The binder covers a patch of helices and loops on a low molecular weight phosphatase family protein from a Candidatus Aenigmatarchaeota archaeon. This surface is rich in arginine and lysine, with acidic and nonpolar side chains among them. Every structure and binding effect described here is predicted by computation, and none is measured in a laboratory.

Target sequence: MKKKTILFVCRGNRFRSRIAEEIFNKNAPKDFVARSAGIQYQRYNDRATPIVLRELDIKMNMRKPQKVTKQMLDKASRIIVFPGVSISKNADFWSVKDCHAGDISCIRKGRKQIEKHVKKLLTEIKP

Starting binder, an 83-residue minibinder: QEKKDKALRMAIILFTYYRRQYGDEDGEGEEEEEEELEAMKNFSPKDYKLFAETFLDMQAQNPGKKNSKAEKIAKELIELLSQ

Predicted starting complex, target first:
């Protein structure tokens, strides 16, 4: 039985959507999995992203950011976007602002906001 | 101060390895890169330690990309900041 996919999409997949993916997957029910992507090509994760995730005892895989594809959008059971993202599918919106590259104080704050959103989402999808 | 300066220098070396080993070819990202390196100066000793630990986890997940020189630097940085 295939898992239902939650897809997080931000501008570059360097910070916001990747953090959401990792936090969701740490706590996800067995029949859900999160993935993430960006609407723009980016070379590598923000240097702060793995640090702020490790503060939550999450050891992120160092896969590089990926650009969102039509297949990802079509496969997703639910899509969540951040400011600056427009896509051709219905999506929920999480108002977490982007940060300058490497601004760990800003990124840590954004992570805390994402934690709250993921906690609410997990409550909504549990039986 | 001397400990923090040493830690910053070691962390910069690890970031350079991260970019060379795990990034794609790149000519377009250099301006963001300099901004990121400058922002690193605001990292705490705990942040540097966490980065080094994360680097070691990354190496373990990708054995074909392990670099013993970078691994040694990461371990030394963790040891420095654990004293």
């Amino acid at each position: 039985m295939k898992k239902k996919t939650i897809l997080f999409v931000c501008r570059g997949n360097r910070f916001r959507s990747r953090i959401a993916e990792e936090i969701f997957n740490k706590n996800a029910p067995k029949d859900f999995v999160a993935r993430s992507a960006g609407i723009q090509y980016q070379r590598y994760n923000d240097r702060a992203t793995p640090i702020v995730l490790r503060e939550l005892d999450i050891k992120m895989n160092m896969r590089k950011p990926q650009k969102v594809t039509k297949q990802m959008l079509d496969k997703a059971s639910r899509i969540i976007v951040f400011p600056g993202v427009s896509i051709s599918k219905n999506a929920d919106f999480w108002s977490v602002k982007d940060c300058h590259a490497g601004d760990i104080s800003c990124i840590r704050k954004g992570r805390k906001q994402i934690e709250k959103h993921v906690k609410k989402l997990l409550t909504e999808i549990k039986p | 101060q001397e400990k923090k300066d040493k830690a910053l220098r070691m962390a910069i070396i690890l970031f350079t390895y991260y970019r060379r080993q795990y990034g794609d070819e790149d000519g377009e990202g250099e301006e963001e890169e300099e901004e990121e390196l400058e922002a690193m100066k605001n990292f705490s000793p705990k942040d540097y330690k966490l980065f080094a630990e994360t680097f070691l986890d990354m190496q373990a997940q990708n054995p074909g990309k392990k670099n013993s020189k970078a691994e040694k630097i990461a371990k030394e940085l963790i040891e420095l900041l654990s004293q």

Each step mutates the template, the best binder so far, and is compared with it. The starting design has no reliable placement on the target.

Step 1, F43Y, makes the design far more likely to bind, by the model. The binder now settles on the target, with this loop tyrosine resting against target I104 and hydrogen bonding to the backbone of target G102. The added hydroxyl may help fix the ring's position. Y43 enters the template.

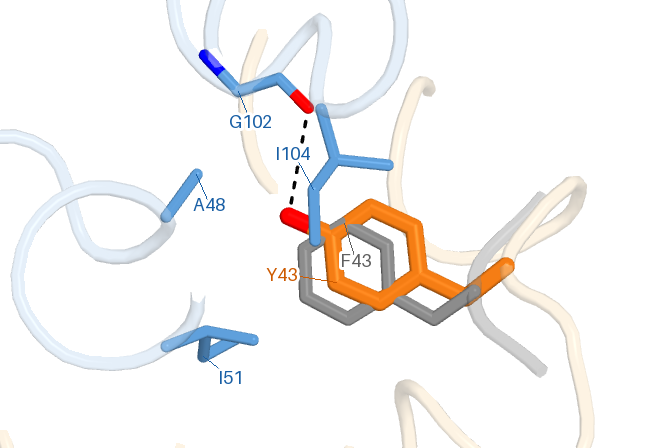
F43Y near target I51, G102 and I104, with the old side chain gray, the new one orange and target residues blue. Dashes in these pictures mark polar contacts in a single prediction; the text counts only contacts that most of the models share.

Step 2 combines F15A, Y18W and E53L, and comes out ahead in the prediction. In the binder's first helix, F15 and Y18 both lay against target R47. Now A15 makes a backbone hydrogen bond to it, and W18 meets target M62, a good nonpolar partner for a large ring. In the third helix, L53 gives up a salt bridge to target R54. Binder F51 gains contact with target R47, while binder Y43 picks up target I51 and loses its hydrogen bond. All three mutations carry forward, sharing the credit.

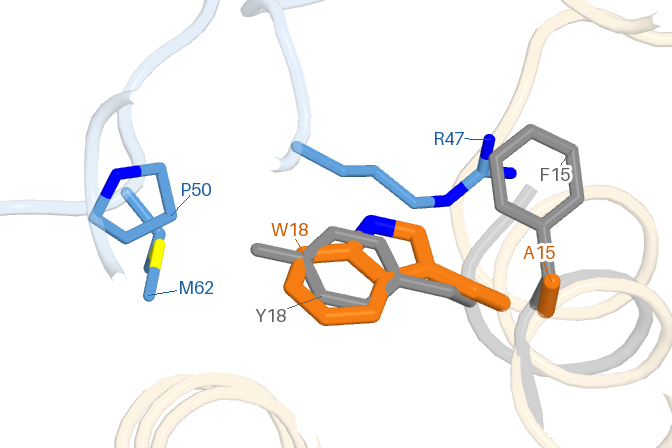
Y18W and F15A with target R47, P50 and M62.

With Q61S, step 3 falls behind in the prediction. This glutamine in the binder's third helix hydrogen bonded to the backbone of target M60 and M62 and lay against the latter. Serine makes no lasting contact, probably because it is too short to reach that loop. Q61 stays.

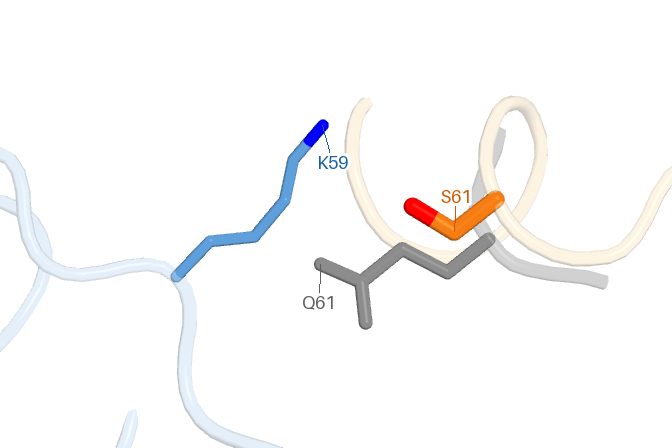
Q61S near target K59, with the old binder laid onto the new pose.

Step 4, D57S, is less likely to bind, by the model. One turn earlier in the same helix, the aspartate formed a salt bridge with target R54 and touched target K59. Serine only grazes them. An acid suits this pair of positive neighbours, and its removal plausibly explains the decline.

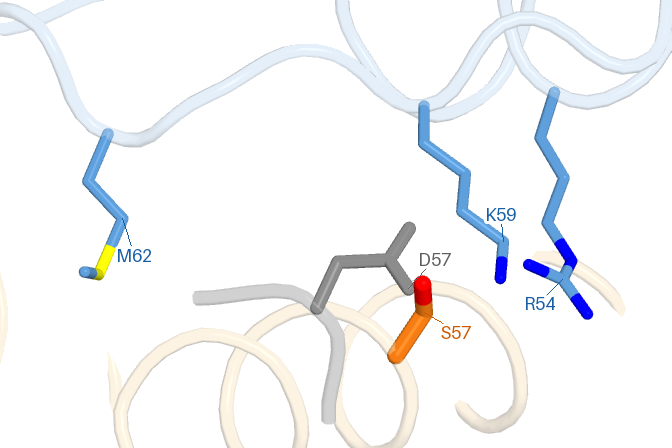
D57S with target R54, K59 and M62.

In step 5, R19N, D26E and D57Y together come out far behind in the prediction. Binder N19 and Y57 gain hydrogen bonds, to target R47 and the backbone of target K59 respectively. However, Y57 lacks the salt bridge to target R54, and loop residue E26, though still acidic, loses the one to target R43. The new bonds seem a poor trade for these charge pairs.

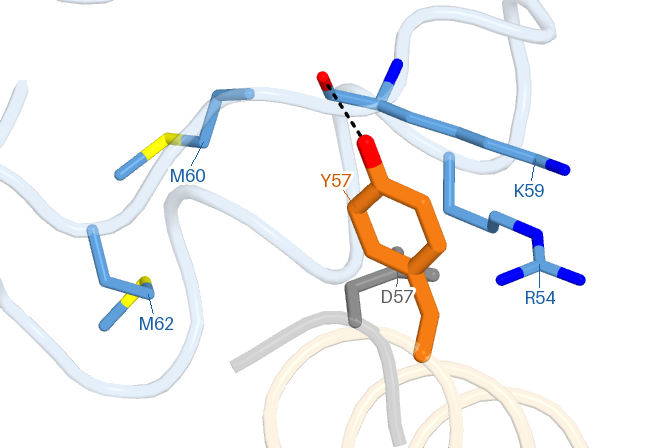
D57Y with target R54, K59, M60 and M62.

Step 6 brings G29L, A39M and D47F, and the model finds binding far less likely. In the binder's second helix, L29 finds no steady partner, while M39 extends from target G102 to D103. In the third, F47 still touches target I104 and escapes the like charge of target E55, but it cannot form the aspartate's salt bridge to target R108. That loss is one suspect among three changes.

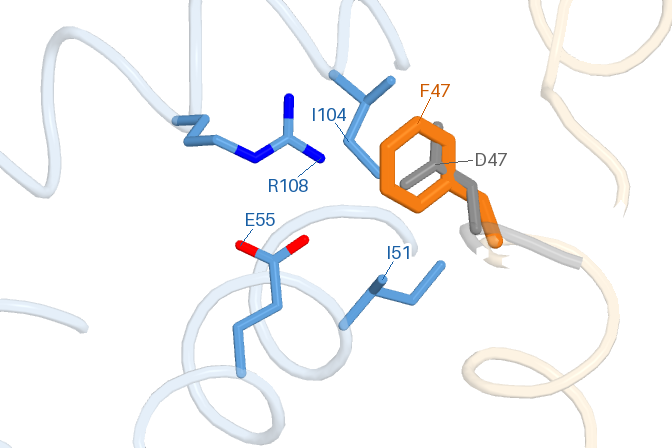
D47F with target I51, E55, I104 and R108.

E33L, Y43L and D47I put step 7 far behind in the prediction. The binder can no longer be placed with confidence. Its E33 and D47 had paired with target R47 and R108, and its Y43 had covered target I51 and I104. Aliphatic side chains remove both charges and the ring at once, so the blame cannot be divided.

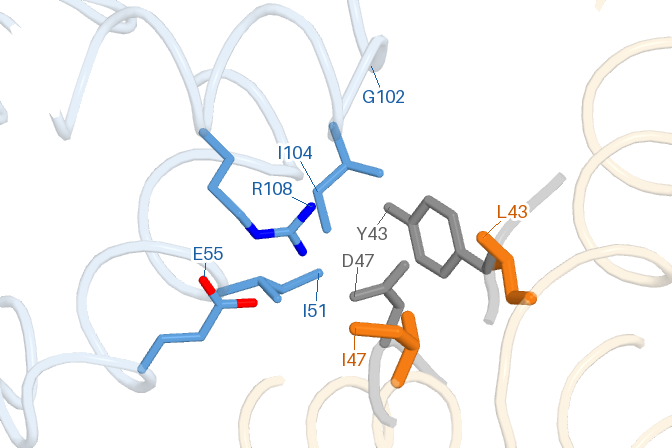
D47I and Y43L with target I51, E55, G102, I104 and R108.

Step 8, with E28R, L50F and L53K, is less likely to bind, by the model. Binder E28 had a salt bridge to target R43, whereas R28 sits near the like charge of target R14. Binder K53 similarly faces target R54, and F50 loses the leucine's contact with target I51. Repulsion from the arginines and poorer nonpolar packing may both contribute.

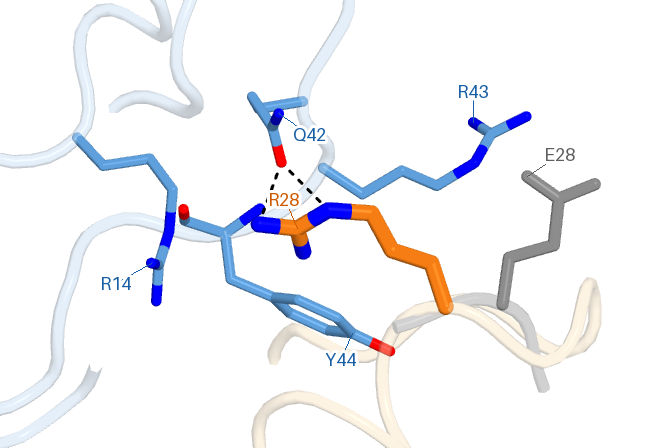
E28R with target R14, Q42, R43 and Y44.

In step 9, E28Y comes out about level in the prediction. At this position early in the binder's second helix, a backbone hydrogen bond to target R43 replaces the salt bridge. That charge pair appears dispensable, but there is no clear gain, so the template keeps E28.

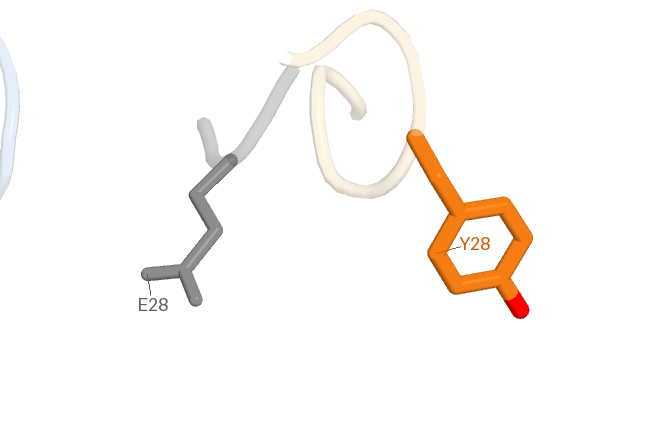
E28Y with the old binder laid onto the new pose and no target residue near enough to draw.

Step 10, T54L, lowers the modelled likelihood of binding. The threonine in the binder's third helix nestled against target P50, I51 and R54, while leucine touches only P50. Binder Q61 also loses its hydrogen bonds to the target backbone. The longer side chain may be too bulky here and displace the helix.

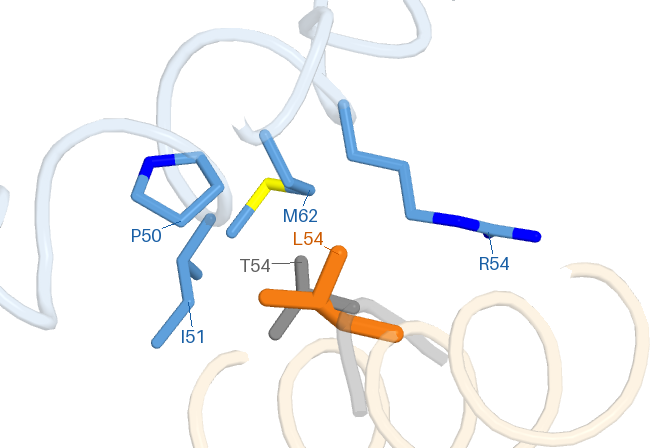
T54L with target P50, I51, R54 and M62.

Step 11 introduces A15P, E33K and M40Q, and lands far behind in the prediction. All three involve target R47. Binder P15 touches it without the former backbone hydrogen bond, Q40 gains a hydrogen bond to it, and K33 loses the salt bridge. Charge reversal beside an arginine is a likely cost, though proline could also disturb the first helix.

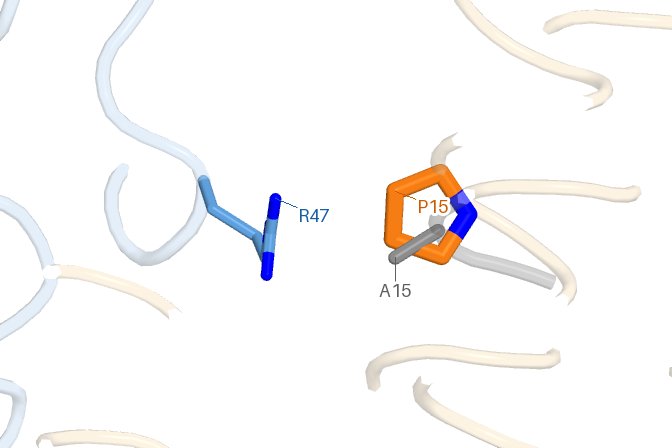
A15P with target R47.

Q61W leaves step 12 less likely to bind, by the model. Tryptophan lies against target N61 but makes none of the glutamine's hydrogen bonds to target M60 and M62. With both a small and a large replacement behind, the amide's fit to this backbone seems to matter more than bulk.

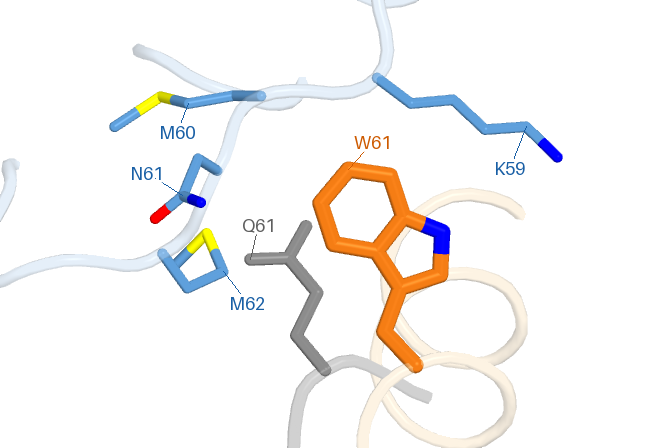
Q61W with target K59, M60, N61 and M62.

Step 13, Y43V, trails far behind in the prediction. With this single change, the binder loses its well-defined position. Valine is nonpolar, but probably too short to span target I51 and I104 as the ring did.

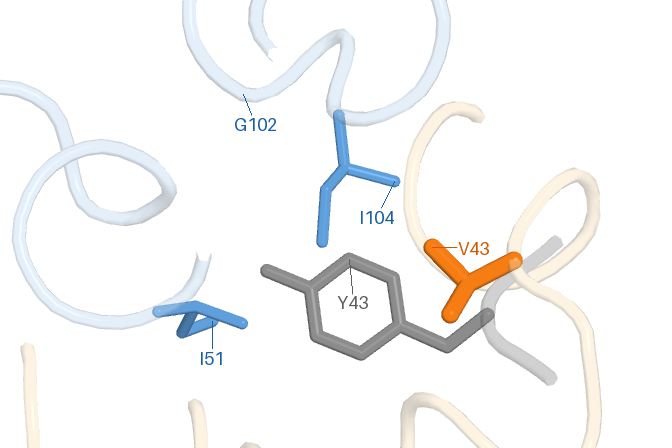
Y43V with target I51, G102 and I104.

For step 14, E28L, the model sees binding as about equally likely. Leucine exchanges the salt bridge for packing against target Y41 and R43. Binder position 28 thus accepts an acid, an aromatic or an aliphatic residue, and the template is unchanged.

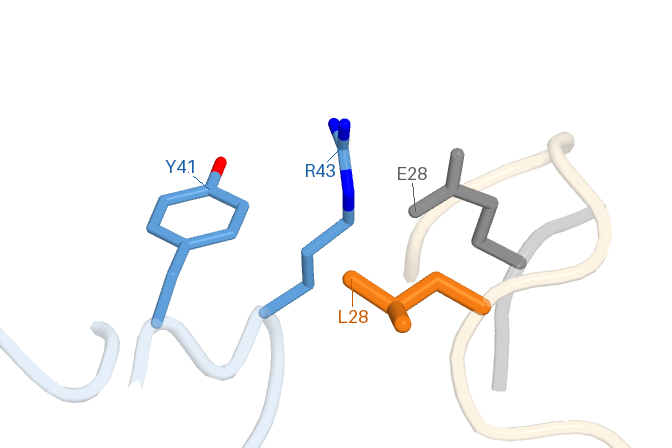
E28L with target Y41 and R43.

Step 15, Y43G, is far less likely to bind, by the model. Again no dependable binding position emerges. Glycine offers no side chain to target I51 and I104 and may loosen the binder's loop. Together with valine, it points to the ring as an anchor.

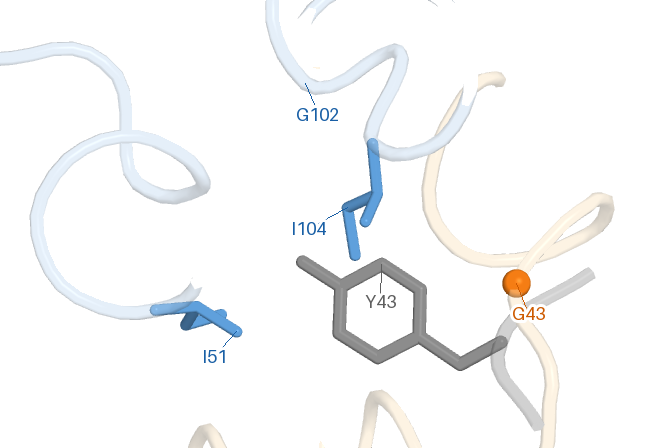
Y43G with target I51, G102 and I104.

A15N, G29E and Y43F bring step 16 out roughly even in the prediction. Binder N15 hydrogen bonds to target R47, E29 has no steady partner, and F43 covers target I51 and I104 just as tyrosine did. The hydroxyl that helped in step 1 seems unnecessary in this setting, although the other mutations could mask a cost. The template stands.

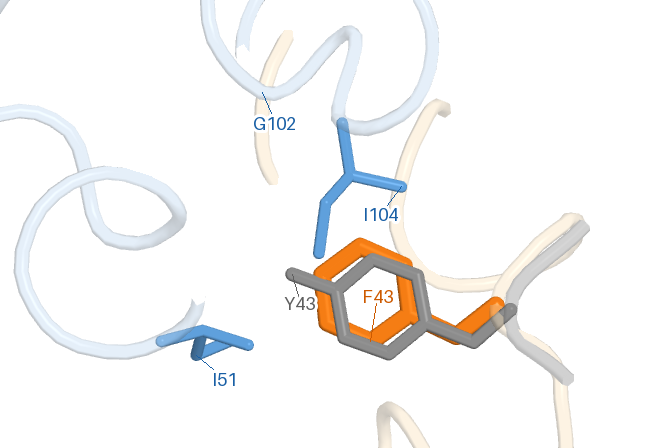
Y43F with target I51, G102 and I104.

Step 17 makes G27E, E36Q and A39Q, all in the binder's second helix, and comes out ahead in the prediction. E27, like the glycine, has no steady target contact, while Q39 reaches target D103 as well as G102. Binder E36 had salt bridges to target R14 and R47 but sat near the like charge of target D46; Q36 simply rests on R47. New salt bridges join binder E32 to target R14 and binder K46 to target E55. Relieved repulsion and these new pairs may outweigh the losses, but no mutation is tested alone. All three are kept.

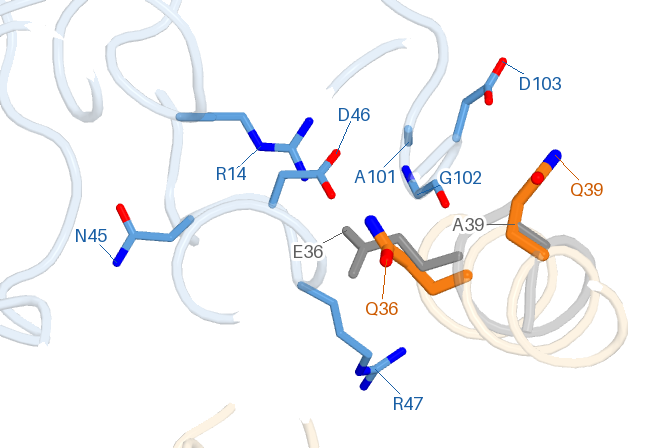
E36Q and A39Q with target R14, D46, R47, G102 and D103.

The best design overall is that of step 17, carrying F15A, Y18W, G27E, E36Q, A39Q, F43Y and E53L. It has a confidently modelled interface and is far more likely to bind than the start, by the model.

Final binder: QEKKDKALRMAIILATYWRRQYGDEDEEGEEEEEEQLEQMKNYSPKDYKLFALTFLDMQAQNPGKKNSKAEKIAKELIELLSQ

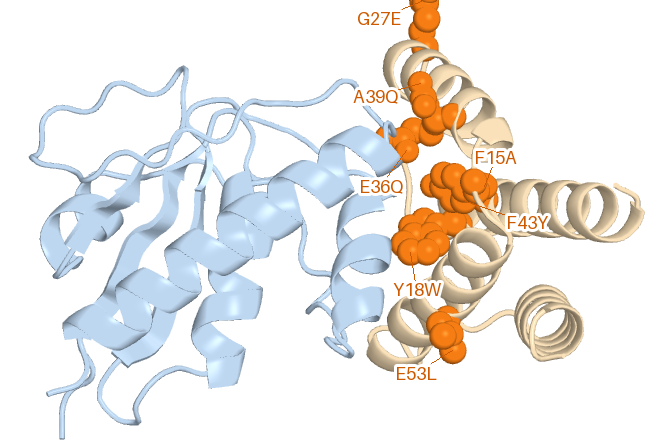
The final complex, with the target pale blue, the binder pale orange and side chains that differ from the start as orange spheres.

On this target, the predictions favor an aromatic ring at binder position 43, preferably tyrosine, over target I51 and I104. Along the binder's third helix, they favor compact T54 against target P50, I51 and R54, acidic D57 beside target R54, and the amide of Q61 at the backbone of target M60 and M62. Binder L50 and F51 extend the nonpolar contact.

With less certainty, since they change only in groups, the predictions favor binder acids D26, E33 and D47 facing target R43, R47 and R108. Not every acid is needed: binder position 28 tolerates neutral replacements, and the best design has glutamine at 36, where glutamate lay near target D46. They disfavor small side chains at binder 43, leucine at 54, loss of the acid at 57 or the amide at 61, and, more tentatively, positive charges facing the target's arginines.